Q: The target is an HU family DNA-binding protein from Bacteroidales.

Target sequence: MDNRTFIDKIAEKTGRSREEISDLTESLGVIVAEAIKDGDIVAIPSVGTFEPKLRAERITIHPSSGKKMLIPPKLTINFKPSSLLKQKIR

Starting nanobody sequence: QVQLQESGGGLVQAGGSLRLSCAVSGISDYVRLMYWYRQAPGKQRELVAIILGRKYIRYADSAKGRFTISRDNTKNTVYLQMDNLKPEDTAVYYCNADWDGTHYWGQGTQVTVSS

Backbone model:
Amino acid sequence: MDNRTFIDKIAEKTGRSREEISDLTESLGVIVAEAIKDGDIVAIPSVGTFEPKLRAERITIHPSSGKKMLIPPKLTINFKPSSLLKQKIR
Amino acid sequence: QVQLQESGGGLVQAGGSLRLSCAVSGISDYVRLMYWYRQAPGKQRELVAIILGRKYIRYADSAKGRFTISRDNTKNTVYLQMDNLKPEDTAVYYCNADWDGTHYWGQGTQVTVSS
């Protein structure tokens, strides 16, 4: 399902215009990104929770050189599906 | 260019307290992702605490309940309040900033806890 089809389905279900739905989904992305950068979570009960995740630094072996490499910590986004969403796919 | 300056280290008796500061300069905004690390003689550098923005704080097990990371974004400064210090806490303490995927280090501040 591409983004156009996704927007169309929400517009149909809500009786709202494609433009309204597109603006709302763009705003959602902006709000989630700003929350994650502030160390916050975003909970959407029927969907799930977005949260910051920091991969810890670690040492690995470079496959070609055999030398130890330090992999520094990196900020990523973790998503945990809600209990409501999990129930809907059973 | 991101630059970091630690301060507040020193000699303290076991059970005492110290407050470390890490001042960040060279940018017009505050660095959201900051860490405290420490390195004792002959040991690897280890993570002590993490702060991301205003709401995400994590501690190493050795620091939980005794150390508190905080920030003052108006001064672009991160703090480490260290209470109930033990001789095992003796190390050089470093702050680290993750700015746009690049890690920047300060020069470190020595903390020495006598028994």

A: All the structures and effects described here are computed predictions, assessed at the binding interface, rather than measurements.

Q: What happens with G53N and R54T in the binder's CDR2?

A: G53 only grazes target K37, D38 and G39, while R54 rests against target D38 and hydrogen-bonds to it through the backbone. The pair is predicted to be damaging, so the starting sequence remains the working design. No reliable binding arrangement emerges, leaving no contacts to explain the loss.

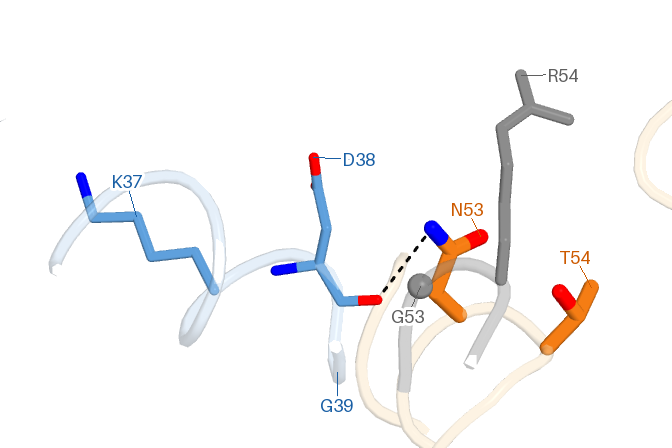
G53N and R54T beside target K37, D38 and G39, with old side chains gray, new ones orange and target residues blue. Throughout, dashed lines are the polar contacts of just the one model drawn; the description keeps to bonds found in a majority of the models.

Q: How about Y56N in CDR2 with H103N in CDR3?

A: Y56 lies against target G39, P52 and L54. H103 touches target P72 and P73, hydrogen-bonding to the latter's backbone. This variant is predicted to be strongly advantageous and becomes the working design. N56 hydrogen-bonds to the target's G39 backbone, and N103 to target K74. Binder Y35 and Y37 gain contact with target P72, and binder I50 with target P73, although two backbone bonds to target D38 disappear. Smaller side chains may let the binder settle against the prolines, but neither mutation can be credited alone.

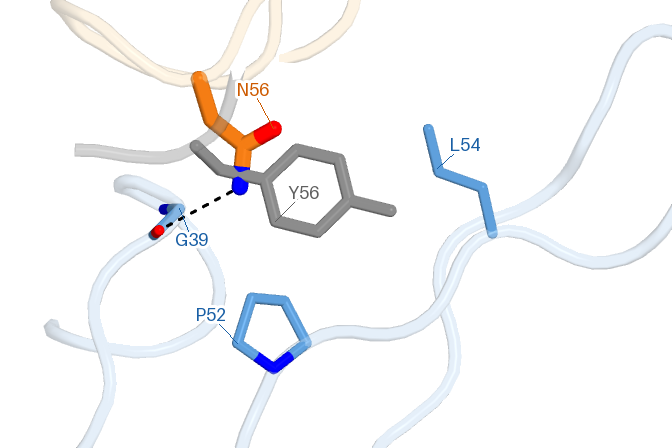
Y56N with target G39, P52 and L54.

Q: What do R32S in CDR1 and R54N do?

A: R32 forms a salt bridge with target E34 but also presses against the positively charged target K37. R54 now scarcely reaches target D38. The mutations are predicted to be advantageous, and both are carried forward. S32 still touches K37, while N54 hydrogen-bonds to D38 through backbone and side chain. Binder K55 adds a backbone bond and a salt bridge to D38. Relief of charge repulsion and a fuller hydrogen-bond network could both contribute.

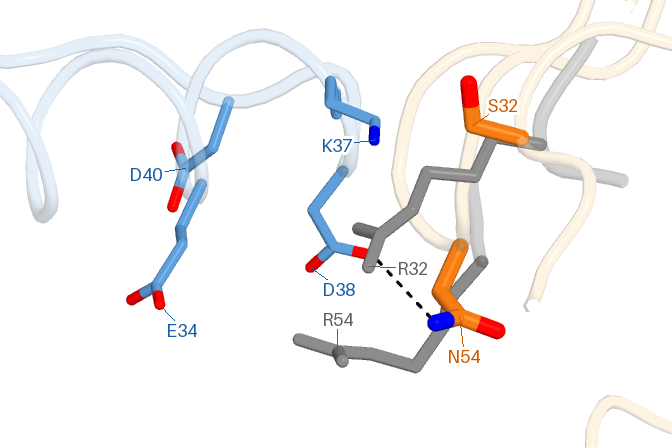
R32S and R54N near target E34, K37, D38 and D40.

Q: And Y35L in CDR1?

A: Y35 sits against target P72 and P73 and hydrogen-bonds to the P73 backbone. Leucine is predicted to be damaging, so tyrosine stays. L35 keeps only the P73 contact, and binder N54 and K55 lose their backbone pairing with target D38. Aromatic rings fit well against proline, and leucine probably suffers for having neither the ring nor the hydroxyl.

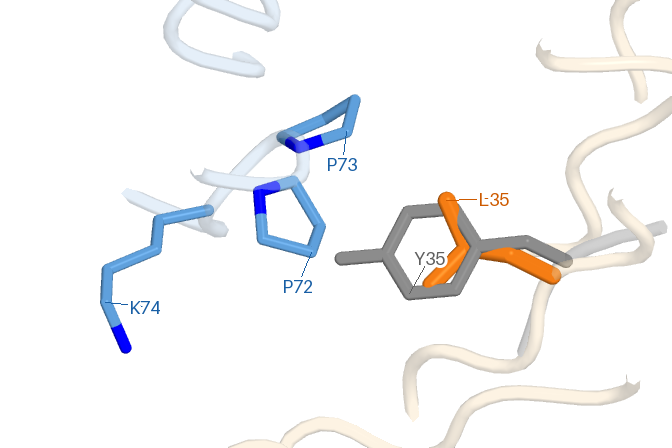
Y35L beside target P72, P73 and K74.

Q: What comes of L33T in CDR1 with N103M?

A: L33 touches target L54, while N103 contacts target P72 and hydrogen-bonds to target K74. The prediction is severely damaging, and the variant is dropped. It has no dependable modelled complex, so losing a hydrophobic contact or a polar partner for K74 is only a possible explanation.

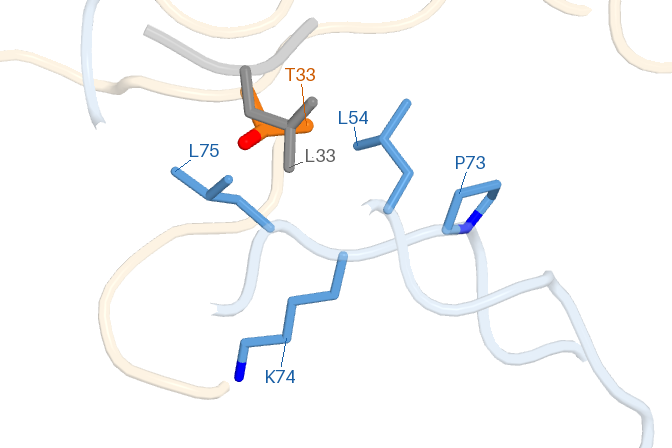
L33T with target L54, P73, K74 and L75.

Q: Suppose the binder takes S32V and N54K?

A: S32 touches target K37, and N54 makes several hydrogen bonds with target D38. Together the mutations are predicted to be highly damaging, and neither is kept. The binder cannot be placed with confidence. Losing asparagine's side-chain bond might matter, but no contacts confirm that.

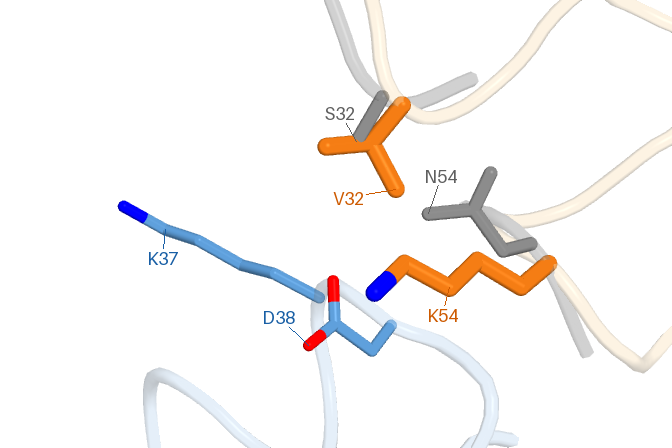
N54K and S32V near target K37 and D38.

Q: What about S32Y with D98E in CDR3?

A: S32 contacts target K37, and D98 forms a salt bridge with target K74. This pair is predicted to be tolerated, with essentially no change, so the working design stands. Y32 still meets K37, E98 hardly reaches K74, and binder K55 gains contact with target G39. Position 32 apparently has room for a ring, and the close salt bridge may be dispensable in this combination.

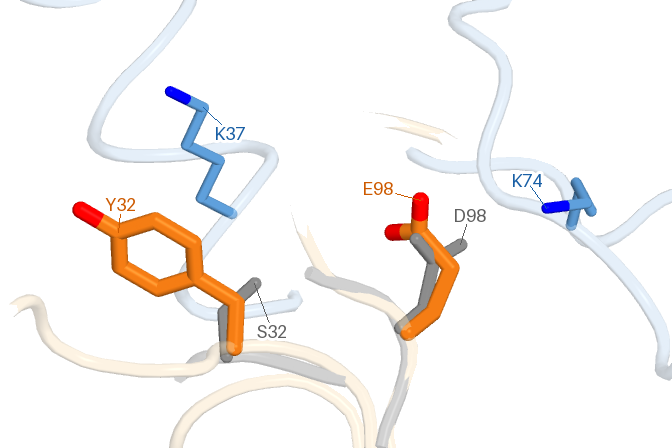
S32Y and D98E with target K37 and K74.

Q: How does N54K fare alongside N56Y?

A: N54 hydrogen-bonds to target D38, and N56 touches target G39. The variant is predicted to be very damaging and is set aside. K54 keeps the backbone bonds but lacks the side-chain bond, while Y56 reaches target G39, P52 and L54. Binder I50 loses target P73, and binder K55 loses its salt bridge to D38. The larger residues may shift the binder's seating, though their effects cannot be separated.

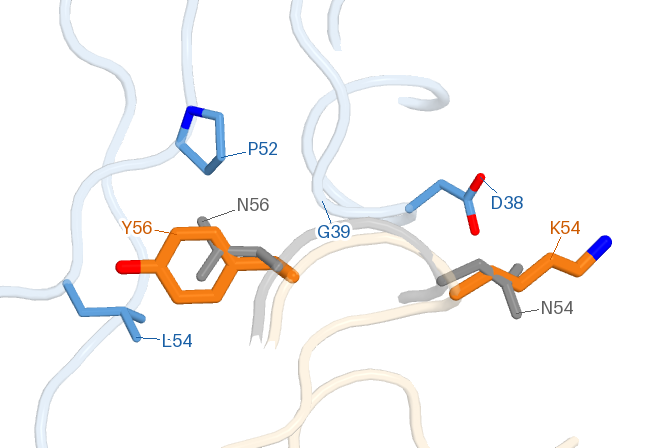
N56Y and N54K beside target D38, G39, P52 and L54.

Q: What does D98W do by itself?

A: D98 pairs with the positive charge of target K74. Tryptophan is predicted to be severely damaging, so aspartate remains. W98 rests against K74 without a salt bridge, and binder K55, N56 and R58 each lose an interaction. Since the glutamate variant is tolerated with little K74 contact, the likely problem is added bulk or the removal of negative charge altogether.

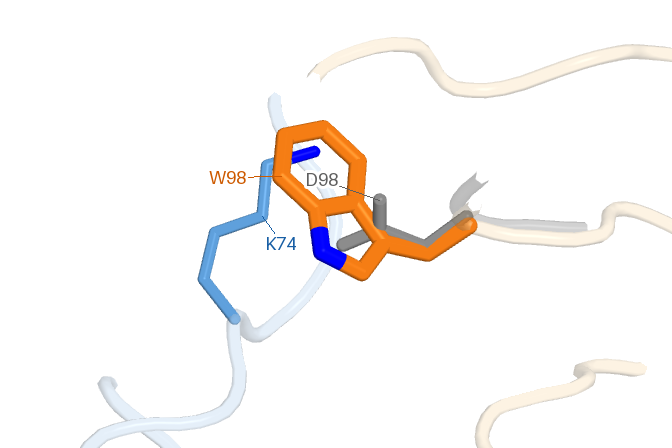
D98W next to target K74.

Q: And K55M combined with D98T?

A: K55 forms salt bridges with target D38 and D40 and pairs with the D38 backbone, while D98 bridges to target K74. A strongly damaging effect is predicted, and both mutations are discarded. No trustworthy complex is modelled. Removing complementary charges from two loops at once is a plausible cause.

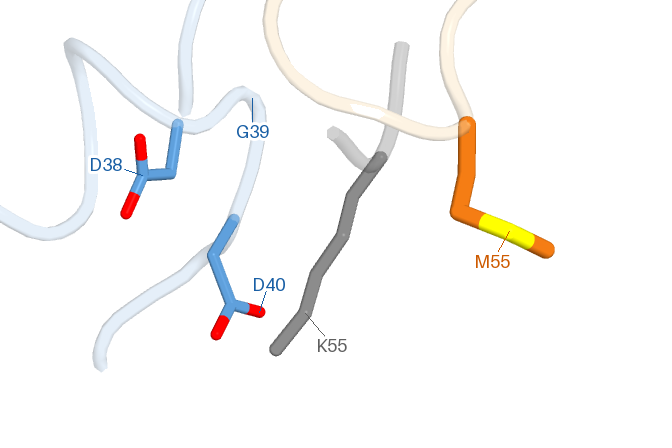
K55M with target D38, G39 and D40.

Q: What happens with L33V and, in CDR2, R58L?

A: Both original residues lean on target L54. The variant is predicted to be damaging and is not adopted. V33 keeps that contact, but L58 finds no consistent partner. Binder N54 and K55 lose hydrogen bonds to target D38, and new bonds from binder Y30, S32 and N56 apparently do not compensate. The shorter side chains may alter how CDR2 sits.

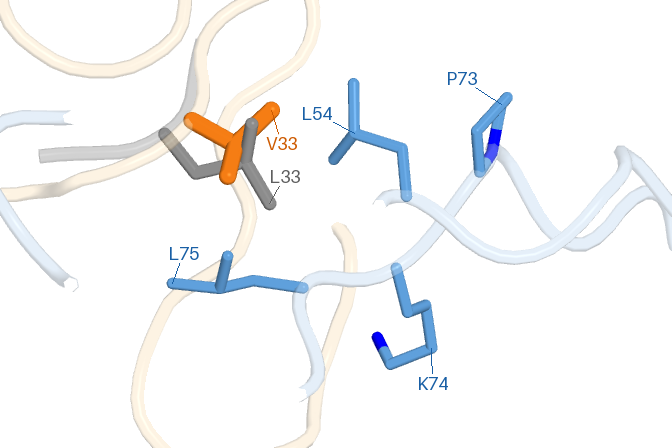
L33V near target L54, P73, K74 and L75.

Q: How about N56L alone?

A: N56 touches target G39, but no longer hydrogen-bonds to it in the working design. Leucine is predicted to be advantageous and is carried forward. L56 contacts both target G39 and P52. Binder K55 also gains G39, though it loses its salt bridge to target D38, and binder R58 leaves target L54. A medium-sized hydrophobic side chain probably suits this glycine and proline surface better than an amide lacking a partner.

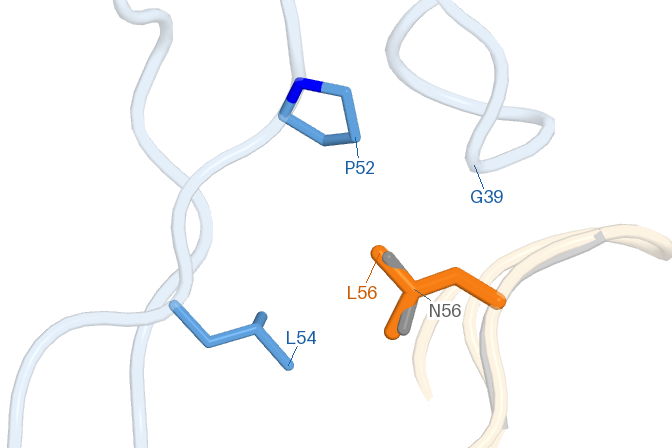
N56L beside target G39, P52 and L54.

Q: What follows from S32R with L52N in CDR2?

A: S32 touches target K37, and L52 nestles among target K37, G39, P52 and L75. These mutations are predicted to be highly damaging, so the working design is unchanged. R32 puts positive charge beside K37 again. N52 hydrogen-bonds to the target's I36 backbone but retains only L75 from leucine's contacts, and binder G53 loses its backbone bond to K37. Repulsion and poorer hydrophobic packing may both be responsible.

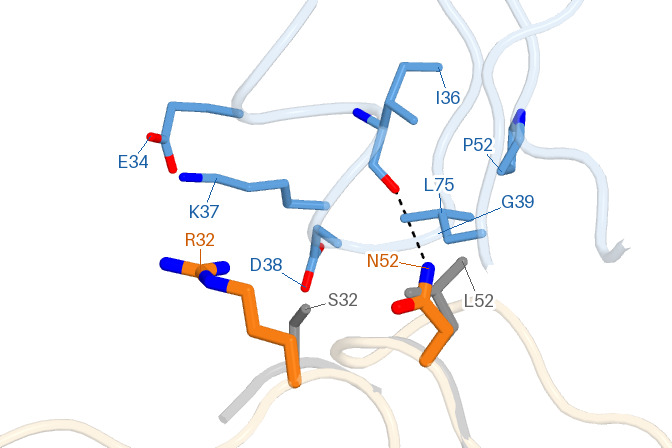
L52N and S32R among target E34, I36, K37, D38, G39, P52 and L75.

Q: What about Y35N and L56R?

A: Y35 covers target P72 and P73 and bonds to the P73 backbone, while L56 covers target G39 and P52. The pair is predicted to be very damaging and is left behind. N35 only skims its two prolines, and R56 trades packing for a hydrogen bond to the P52 backbone. Binder D98 also loses its salt bridge to target K74. Polar replacements seem poorly matched to these nonpolar patches.

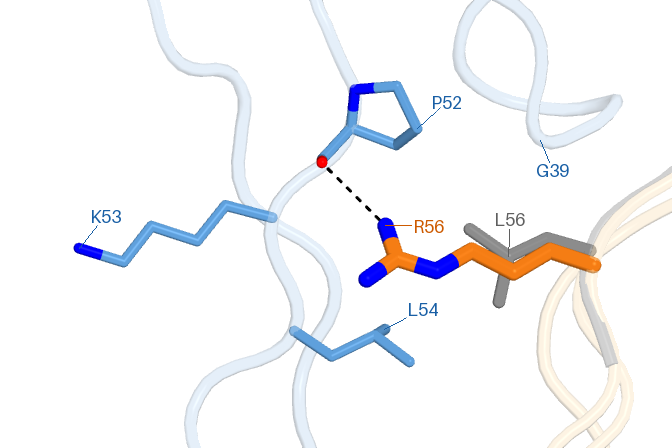
L56R with target G39, P52, K53 and L54.

Q: How do K55H and N103A fare?

A: K55 lies along target D38, G39 and D40, with a salt bridge to D40. N103 touches target P72 and hydrogen-bonds to target K74. Predicted to be strongly damaging, this variant is not kept. H55 hydrogen-bonds to D38 but lacks the salt bridge, A103 makes no lasting contact, and binder G101 loses its bond to K74. The extra hydrogen bonds probably cannot offset the losses at D40 and K74.

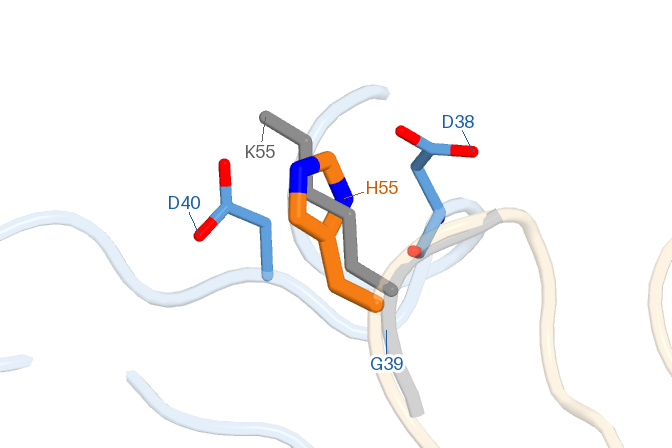
K55H beside target D38, G39 and D40.

Q: And Y35R with G53L?

A: Y35 rests on target P72 and P73, and G53 pairs backbone to backbone with target K37. The combination is predicted to be severely damaging and is rejected. With no convincing placement of the binder, any reason is tentative: arginine may suit the prolines poorly, or leucine may crowd a turn that needs glycine's flexibility.

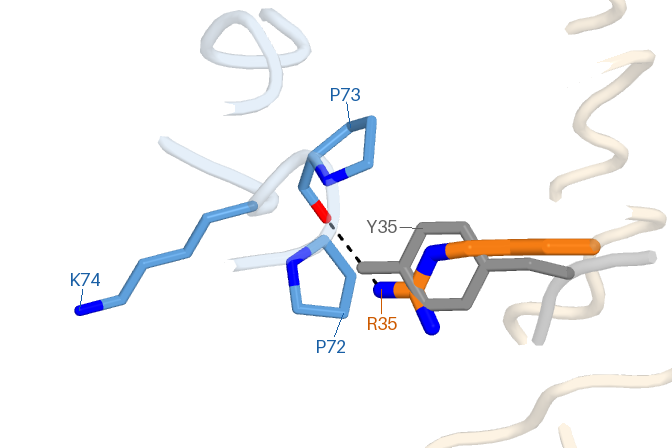
Y35R near target P72, P73 and K74.

Q: Which design comes out best overall?

A: The working design carrying R32S, R54N, Y56L and H103N. Relative to the start, these mutations together are predicted to be strongly advantageous, and the interface is modelled with confidence.

Final sequence: QVQLQESGGGLVQAGGSLRLSCAVSGISDYVSLMYWYRQAPGKQRELVAIILGNKLIRYADSAKGRFTISRDNTKNTVYLQMDNLKPEDTAVYYCNADWDGTNYWGQGTQVTVSS

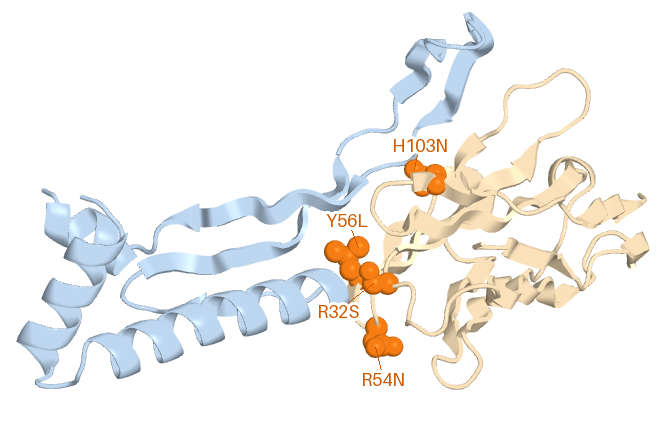
The whole final complex, with the target pale blue, the binder pale orange and side chains that differ from the start as orange spheres.

Q: What does this target want from a binder?

A: The predictions favor hydrophobic packing bordered by well-matched polar groups. Binder Y35 supplies a ring and a hydrogen bond at target P72 and P73, and binder L56 covers target G39 and P52. Single mutations support both choices. Binder L33, I50 and L52 extend the packing over target L54 and L75, while framework Y37, R45 and W105 meet target L70, though none of these is varied alone.

Along the target's K37 to D40 stretch, the favored binder has glycine at 53, a hydrogen-bonding asparagine at 54, a positive lysine at 55 and an uncharged residue such as serine at 32. Near target K74, it has an acidic residue at 98 and asparagine at 103. Most of these preferences rest on paired mutations and are less certain.

The predictions argue against placing positive charge beside target K37, putting tryptophan at binder position 98, removing the partners of target D40 and K74, or exchanging the binder's packing residues for polar ones, even when a new hydrogen bond appears.